Side-chain swaps in an antibody against an anti-sigma factor antagonist

The target is a bacterial anti-sigma factor antagonist.

Target sequence: MEISSHPAGHDVVVIALREANLDASNVREFKETVQALVGPTATRVVFDLQGVKFIDSSGLGALISCLRQLNARRGDLRLCNLTPTVQALLALMRMNRVFQIFPDRQDAIASFG

Starting antibody Fv, with heavy chain (HC) and light chain (LC) each numbered sequentially: VH: EVQLVESGGGLVQPGGSLRLSCATSGYTFSDAAFHWVRQAPGKGLEWVASIDAYDGTINYNQRFKGRFTISLDKSKRTAYLQMNSLRAEDTAVYYCASILSRRQFYWGQGTLVTVSS VL: DIQMTQSPSSLSASVGDRVTITCRASQSVSYIELDYLHWYQQKPGKAPKVLISYATSLHSGVPSRFSGSGSGTDFTLTISSLQPEDFATYYCQHNNGLKSTFGQGTKVEIK

Predicted structure:
Amino acid sequence: MEISSHPAGHDVVVIALREANLDASNVREFKETVQALVGPTATRVVFDLQGVKFIDSSGLGALISCLRQLNARRGDLRLCNLTPTVQALLALMRMNRVFQIFPDRQDAIASFG
Amino acid sequence: EVQLVESGGGLVQPGGSLRLSCATSGYTFSDAAFHWVRQAPGKGLEWVASIDAYDGTINYNQRFKGRFTISLDKSKRTAYLQMNSLRAEDTAVYYCASILSRRQFYWGQGTLVTVSS
Amino acid sequence: DIQMTQSPSSLSASVGDRVTITCRASQSVSYIELDYLHWYQQKPGKAPKVLISYATSLHSGVPSRFSGSGSGTDFTLTISSLQPEDFATYYCQHNNGLKSTFGQGTKVEIK
Repeated sequence: MEISSHPAGHDVVVIALREANLDASNVREFKETVQALVGPTATRVVFDLQGVKFIDSSGLGALISCLRQLNARRGDLRLCNLTPTVQALLALMRMNRVFQIFPDRQDAIASFG
Repeated sequence: EVQLVESGGGLVQPGGSLRLSCATSGYTFSDAAFHWVRQAPGKGLEWVASIDAYDGTINYNQRFKGRFTISLDKSKRTAYLQMNSLRAEDTAVYYCASILSRRQFYWGQGTLVTVSS
Repeated sequence: DIQMTQSPSSLSASVGDRVTITCRASQSVSYIELDYLHWYQQKPGKAPKVLISYATSLHSGVPSRFSGSGSGTDFTLTISSLQPEDFATYYCQHNNGLKSTFGQGTKVEIK
């Protein structure tokens, strides 16, 4: 799975997923890798979903699981670089009312400041 | 700074009409879902209606369907509640609320509607 | 249509007391592992202030003595050490972005 992390301003950790899908086929590997990259102390996380074209209910559940873990630390998970298809999928499921979504990484990072 | 400001309340006779306005600033209007919530004197909160500015979805509390109409004007960054055939029991403070995301819940200070002869 | 029932309807407590307020939904308010249940504080003459969203998510500026717990149909708001400024009425709300229902409220009076 192509996924990386980058420290950023405002104590943000940026997680970049460079897969075409987030779904049942890769969600377990995604969850395990993200847990390792976020670690025990990060509270401000941005998921950069550039190039992701599809998210199913398993993939959405993984994003929500990460959000809930960060919430327990009084943190947040914010999203950026959604393709139009993924943005429409999240809106259909009303997840745009759950996540803060930004057009790019810079805006998402700045939102924590 | 996020602000929601309600206006258009006042004294109206039974059978009359009022249009409430909720002017907004400090966020992208089309990102929000808007709700009207009322509170009669000494009573609890009662949800009236919602409109999602992103996808246009509208919902009403069944008690008010047919008499109240929620709408928005994107160019004015304003949500509305048109209230017709008003009755004494519609006397309440009417709040505008908006939800953008999990921790972005915003409320106005309310506008009083009094329906009395 | 979901009904929200709060308990108690009122209570009296001293500064420093642990206060719990419960909220029961007539059917599950869970969707995709989230609980669409929110808690508000309202002081006389003021608009409601959101304390907690999605059962457990504490809003900015809300003191850490406030916490939420529960899932599905049964939820609790806890004030771990009541302060004089916590005199207010507390509401739970189901809100799934489509429809909304409030509980009847719980009035908390400081001794």

All structures and binding effects here are computed predictions, not measurements.

Mutant 1. HC L100I/S101T changes neighbors in CDR-H3, where L100 makes a backbone hydrogen bond to target R97 and S101 rests against target Q100. If you make these swaps, predicted binding goes down. I100 keeps its bond, but T101 only grazes the target, and HC R102 loses its backbone pairing with target V98. Both new side chains branch close to the backbone, which may strain the loop.

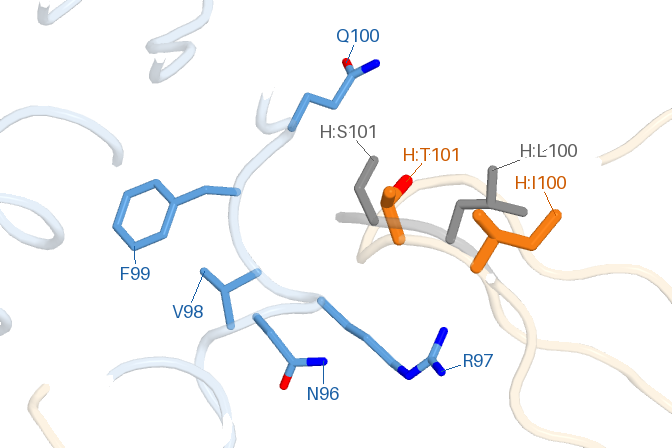
HC L100I/S101T near target R97, F99 and Q100, with old side chains in gray, new ones in orange and target residues in blue. Each close-up shows one of several predicted models, with close polar atoms joined by dashes; the text counts only contacts that most of the models share.

Mutant 2. HC R103H replaces a CDR-H3 arginine that hydrogen-bonds to the backbone of target G75. Incorporating it is predicted to reduce affinity. The histidine only brushes target D76, and LC T56 loses its hydrogen bond to target N71. The shorter side chain apparently cannot reach G75 and offers nothing in return.

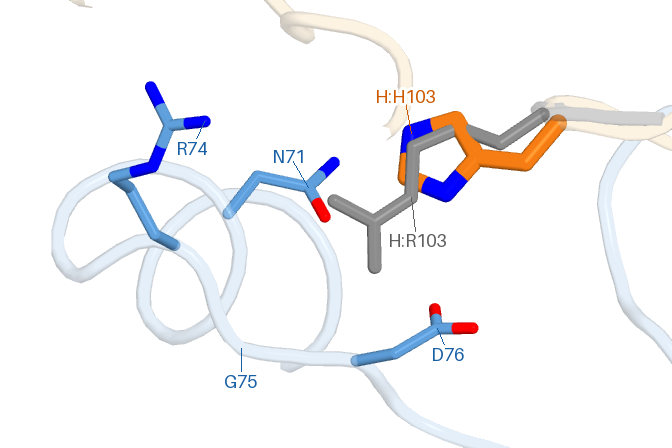
HC R103H near target G75 and D76.

Mutant 3. HC D52F with LC L58A changes both CDR2 loops. D52 forms salt bridges with target R94 and R97, while L58 lies against target R74. By the model's reckoning, this mutant is a far weaker binder than the best design so far. It has no reliable bound structure. Removing the arginines' acidic partner is a plausible cause, though trimming the leucine could also matter.

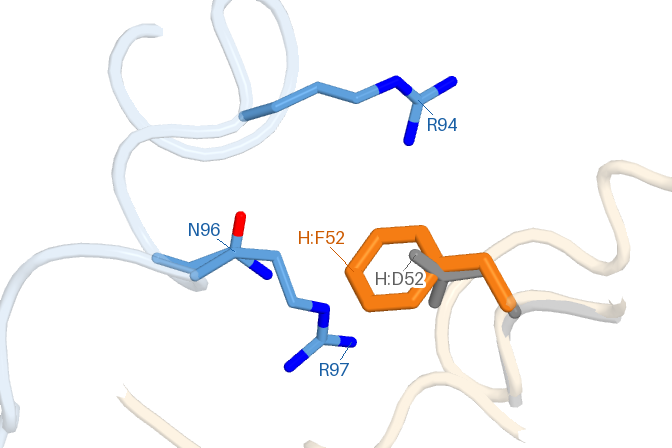
HC D52F, laid onto the earlier design's pose, near target R94 and R97.

Mutant 4. HC Y54S/I99D swaps a CDR-H2 tyrosine resting on target A91 and a CDR-H3 isoleucine that skims target R97. In this binder, the pair reduces predicted binding. Both new residues only graze R97, and HC L100 loses its backbone bond to it. Serine is probably too small to cover A91, and the aspartate finds no salt bridge to compensate.

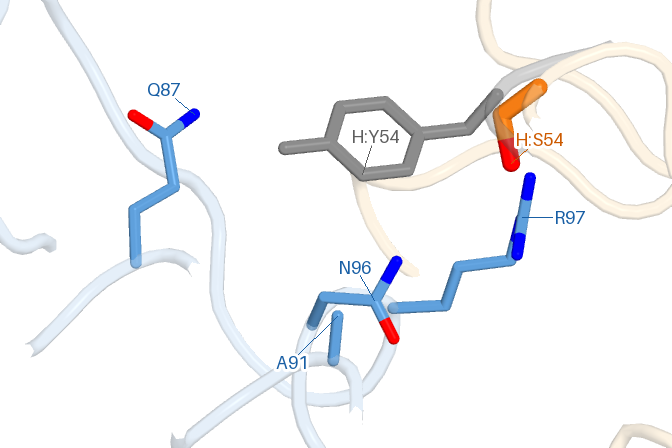
HC Y54S near target A91 and R97.

Mutant 5. HC S101K with LC N96P alters the serine against target Q100 and a CDR-L3 asparagine in faint contact with target R94. Per the model, these swaps sharply lower affinity. No dependable pose emerges. Lysine brings bulk and positive charge toward an arginine-rich surface, and proline restricts the backbone, so either could be responsible.

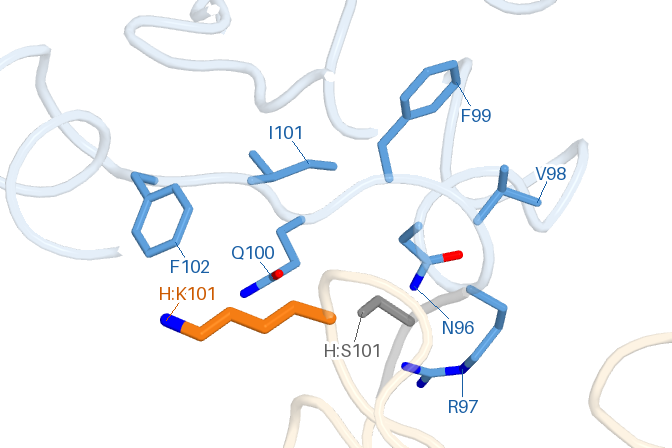
HC S101K, laid onto the earlier design's pose, near target R97 through F102.

Mutant 6. HC Q104H replaces a CDR-H3 glutamine that both leans on and hydrogen-bonds to target Q100. The short version: likely worse binding. Histidine hardly reaches Q100, while HC R102 and R103 lose their bonds to the backbones of target V98 and G75. A rigid ring seems to fit here less well than a flexible polar chain.

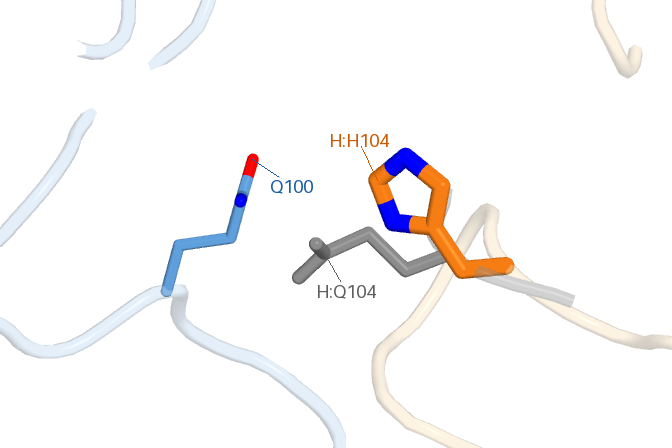
HC Q104H beside target Q100.

Mutant 7. LC S57L changes a CDR-L2 serine that hydrogen-bonds to target N71. If you make this swap, predicted binding goes down steeply. Leucine presses against N71 without the hydrogen bond, and HC L100 and R102 lose backbone bonds to target R97 and V98. The extra bulk may wedge the surfaces apart.

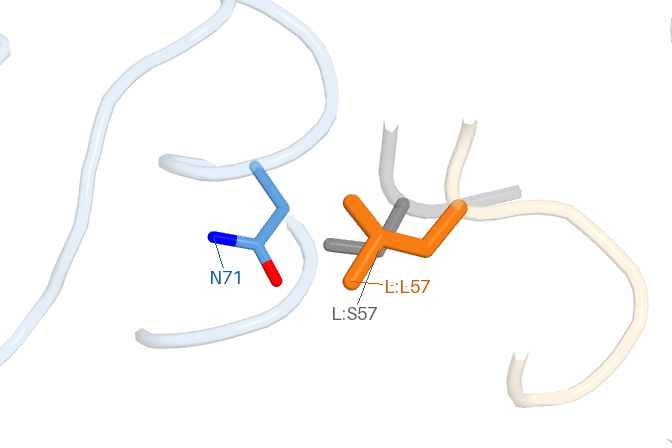
LC S57L beside target N71.

Mutant 8. HC Q104E with LC E33I changes the partner of target Q100 and a CDR-L1 glutamate with a backbone hydrogen bond to target R68. Incorporating both is expected to reduce affinity greatly. The model cannot place this mutant with confidence. A branched, greasy side chain may suit the surroundings of R68 poorly, but this mutant cannot separate the two swaps.

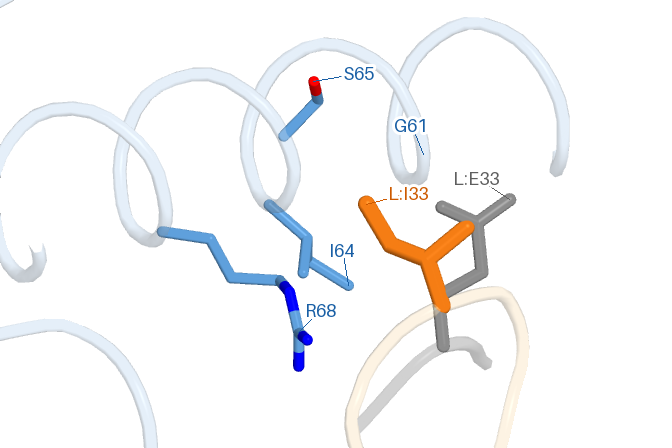
LC E33I near target G61, I64 and R68.

Mutant 9. HC Y54L revisits the tyrosine on target A91, this time alone. By the model's reckoning, the mutant is a much weaker binder than the best design so far. Leucine only skims A91, and the pairing of HC R102 with target V98 is lost. Being hydrophobic is apparently not enough, and the ring's reach and flat face probably matter.

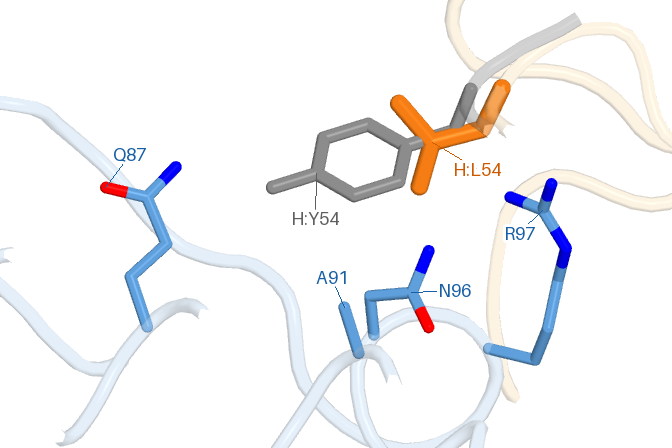
HC Y54L near target A91, N96 and R97.

Mutant 10. HC R103D/Q104E puts acids in place of the residues that hydrogen-bond to target G75 and Q100. In this binder, the pair boosts predicted binding, and both swaps carry forward. D103 has no lasting contact, and E104 rests on Q100 without the hydrogen bond. However, HC R102 settles against target N71, and framework residue LC V62 gains a backbone bond to target R74. Added negative charge may suit this arginine-rich face, though the contacts do not clearly explain the gain. Q104E is tolerated here, which casts suspicion on LC E33I in mutant 8.

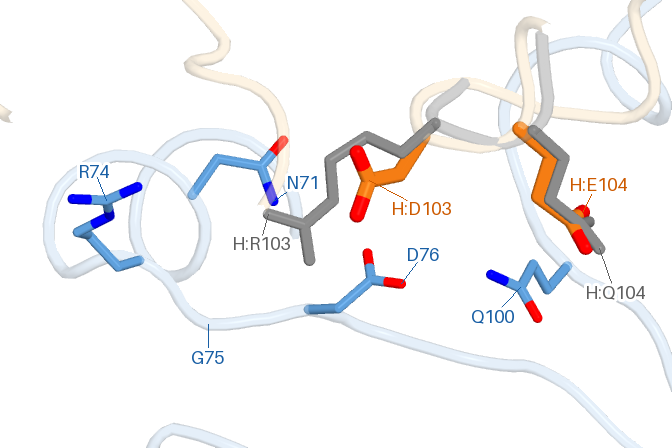
HC R103D/Q104E near target R74, G75, D76 and Q100.

Mutant 11. LC I32L/G97E alters a CDR-L1 isoleucine nestled among target L60, I64 and M93, and a CDR-L3 glycine that just reaches target R94. Per the model, these swaps lower affinity severely. No trustworthy complex results. The hydrophobic patch may need isoleucine's shape, or the glycine site may have no room for a side chain.

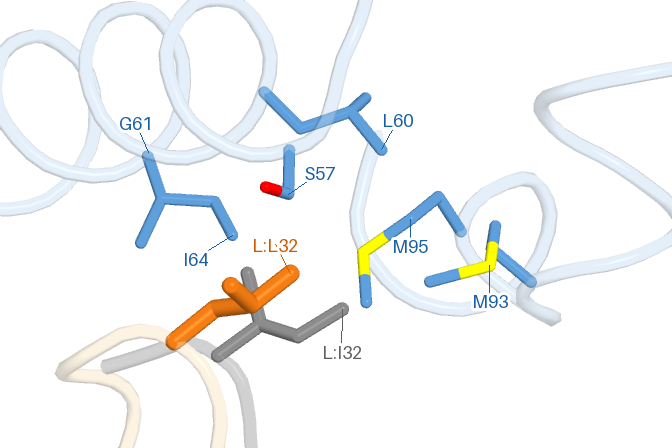
LC I32L near target L60, I64, M93 and M95.

Mutant 12. HC R102Y/D103S changes the noncontacting aspartate and a central CDR-H3 arginine. R102 lies against target L67, N71 and V98, hydrogen-bonds to N71, forms a salt bridge with D76, and pairs backbones with R97 and V98. The short version: likely better binding, so both swaps stay. Y102 keeps the packing and the V98 pairing but gives up the other bonds, while S103 only brushes N71. LC Y31 and I32 gain contact with target M95. An aromatic ring may cover the L67 and V98 patch better than arginine does, although the serine could contribute.

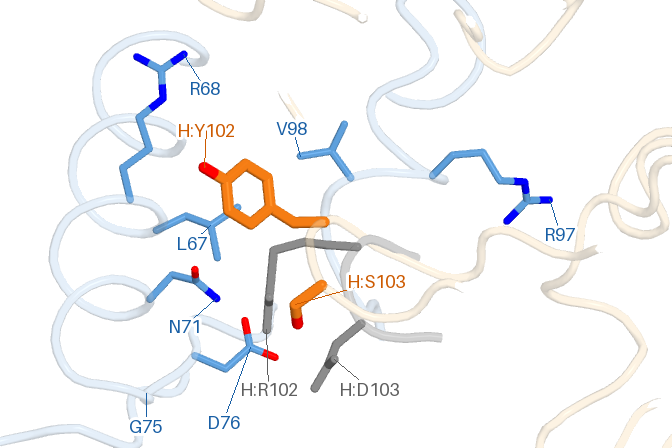
HC R102Y/D103S near target L67, N71, D76 and V98.

Mutant 13. LC S57G removes the serine side chain, which by now only grazes target N71. If you make this swap, predicted binding goes up, and the mutant becomes the best design so far. Glycine itself makes little contact, but neighboring LC L58 gains a backbone bond to N71 and nestles against target N71 and A72. Less bulk or more flexibility probably lets the loop move closer, consistent with leucine's poor showing at position 57.

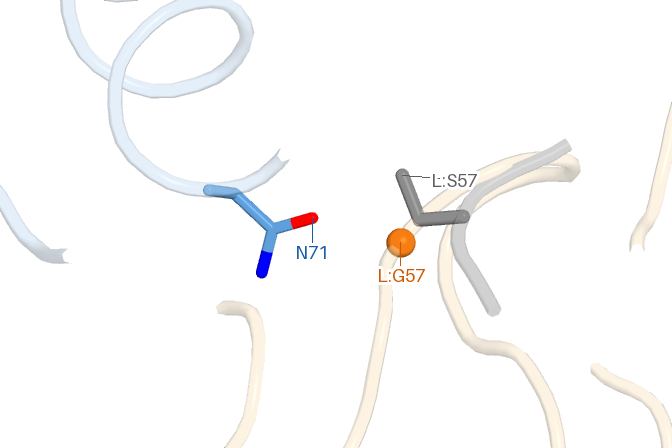
LC S57G beside target N71.

Mutant 14. HC S103H with LC Y54M swaps the serine near target N71 and a CDR-L2 tyrosine resting on target V98. Incorporating the pair is predicted to cut affinity sharply. H103 meets target Q100, but M54 holds no stable contact. HC Y102 loses its packing against target L67, R68 and N71, and new CDR-H3 backbone bonds to target R97 do not appear to compensate. Either swap may have displaced that loop.

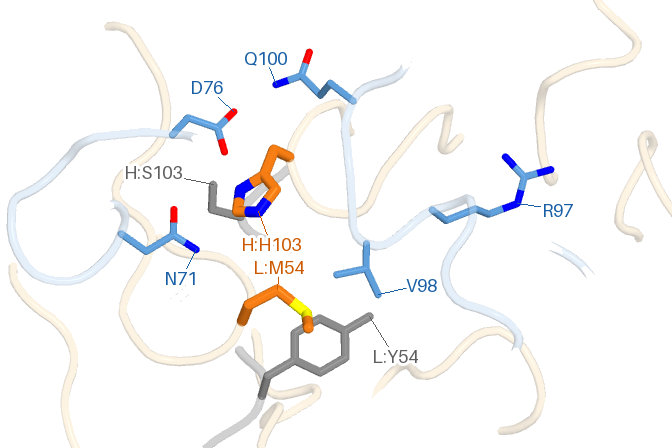
HC S103H and LC Y54M near target N71, V98 and Q100.

Mutant 15. LC L58Y enlarges the leucine that lies against target N71, A72 and R74 and bonds to N71 through its backbone. By the model's reckoning, this mutant binds about as well as the best design so far, and leucine stays. Tyrosine makes the same contacts, while LC H59 and V62 lose backbone bonds to R74. The site seems to accept a ring without rewarding it.

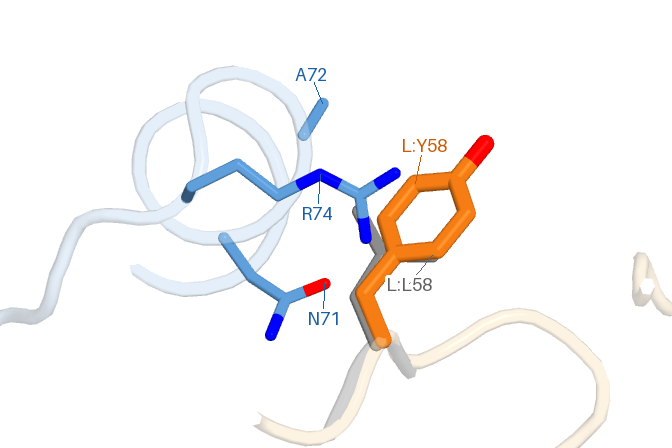
LC L58Y near target N71, A72 and R74.

Mutant 16. LC E33D shortens the glutamate, which now touches target G61 and holds target R68 through a salt bridge and a backbone bond. In this binder, the swap leaves predicted binding about the same and is not kept. Aspartate retains only the backbone bond, suggesting that the salt bridge adds little.

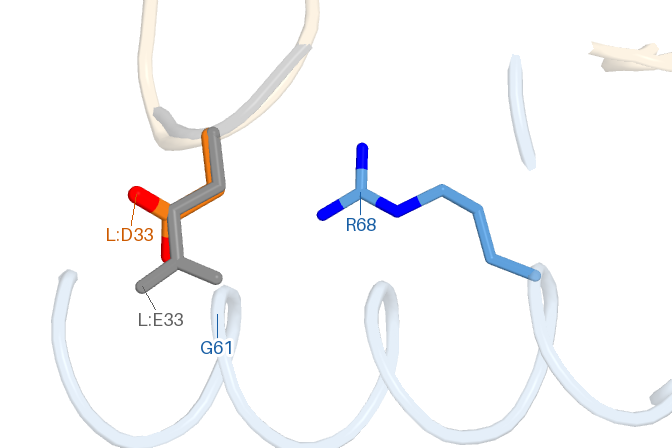
LC E33D near target G61 and R68.

The best design overall is mutant 13, which carries HC R102Y/R103S/Q104E and LC S57G. It has a confidently modelled interface and is predicted to bind far better than the starting antibody.

Final sequence: VH: EVQLVESGGGLVQPGGSLRLSCATSGYTFSDAAFHWVRQAPGKGLEWVASIDAYDGTINYNQRFKGRFTISLDKSKRTAYLQMNSLRAEDTAVYYCASILSYSEFYWGQGTLVTVSS VL: DIQMTQSPSSLSASVGDRVTITCRASQSVSYIELDYLHWYQQKPGKAPKVLISYATGLHSGVPSRFSGSGSGTDFTLTISSLQPEDFATYYCQHNNGLKSTFGQGTKVEIK

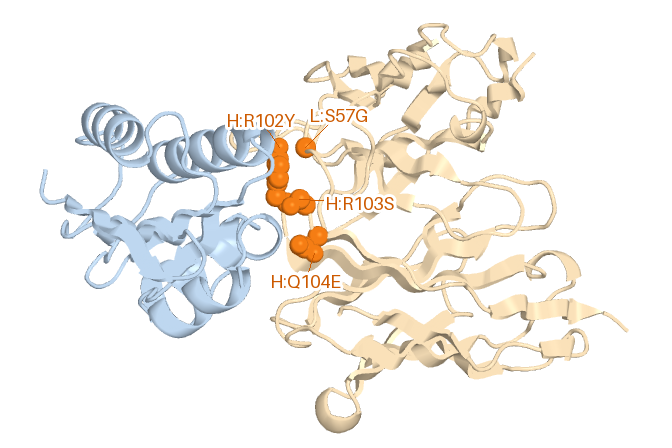
The final complex, with the target in pale blue, the binder in pale orange and side chains that differ from the start as orange spheres.

The predictions favor a binder that covers this target's hydrophobic patches with well-fitted side chains. HC Y102 covers target L67 and V98 while pairing with the V98 backbone, and LC L34 and Y54 also meet V98. LC Y31 and I32 cover target M93 and M95, and HC Y54 supplies a ring over target A91.

Around these patches, the favored design meets the target's arginines with acids and backbone bonds: HC D52 at R97, either glutamate or aspartate at LC 33 beside R68, and the backbones of LC H59 and V62 at R74. Near target N71, the predictions prefer glycine at LC 57, followed by leucine or tyrosine. Small residues at HC 101 and 103 and glutamate at HC 104 fit well, though their individual contributions are unresolved.

The predictions argue most clearly against bulk at LC 57, leucine at HC 54, and histidine at HC 103 or 104. Swaps at HC D52, LC I32 and LC Y54, and a hydrophobic residue at LC 33, also look risky, but each fared badly only alongside another swap.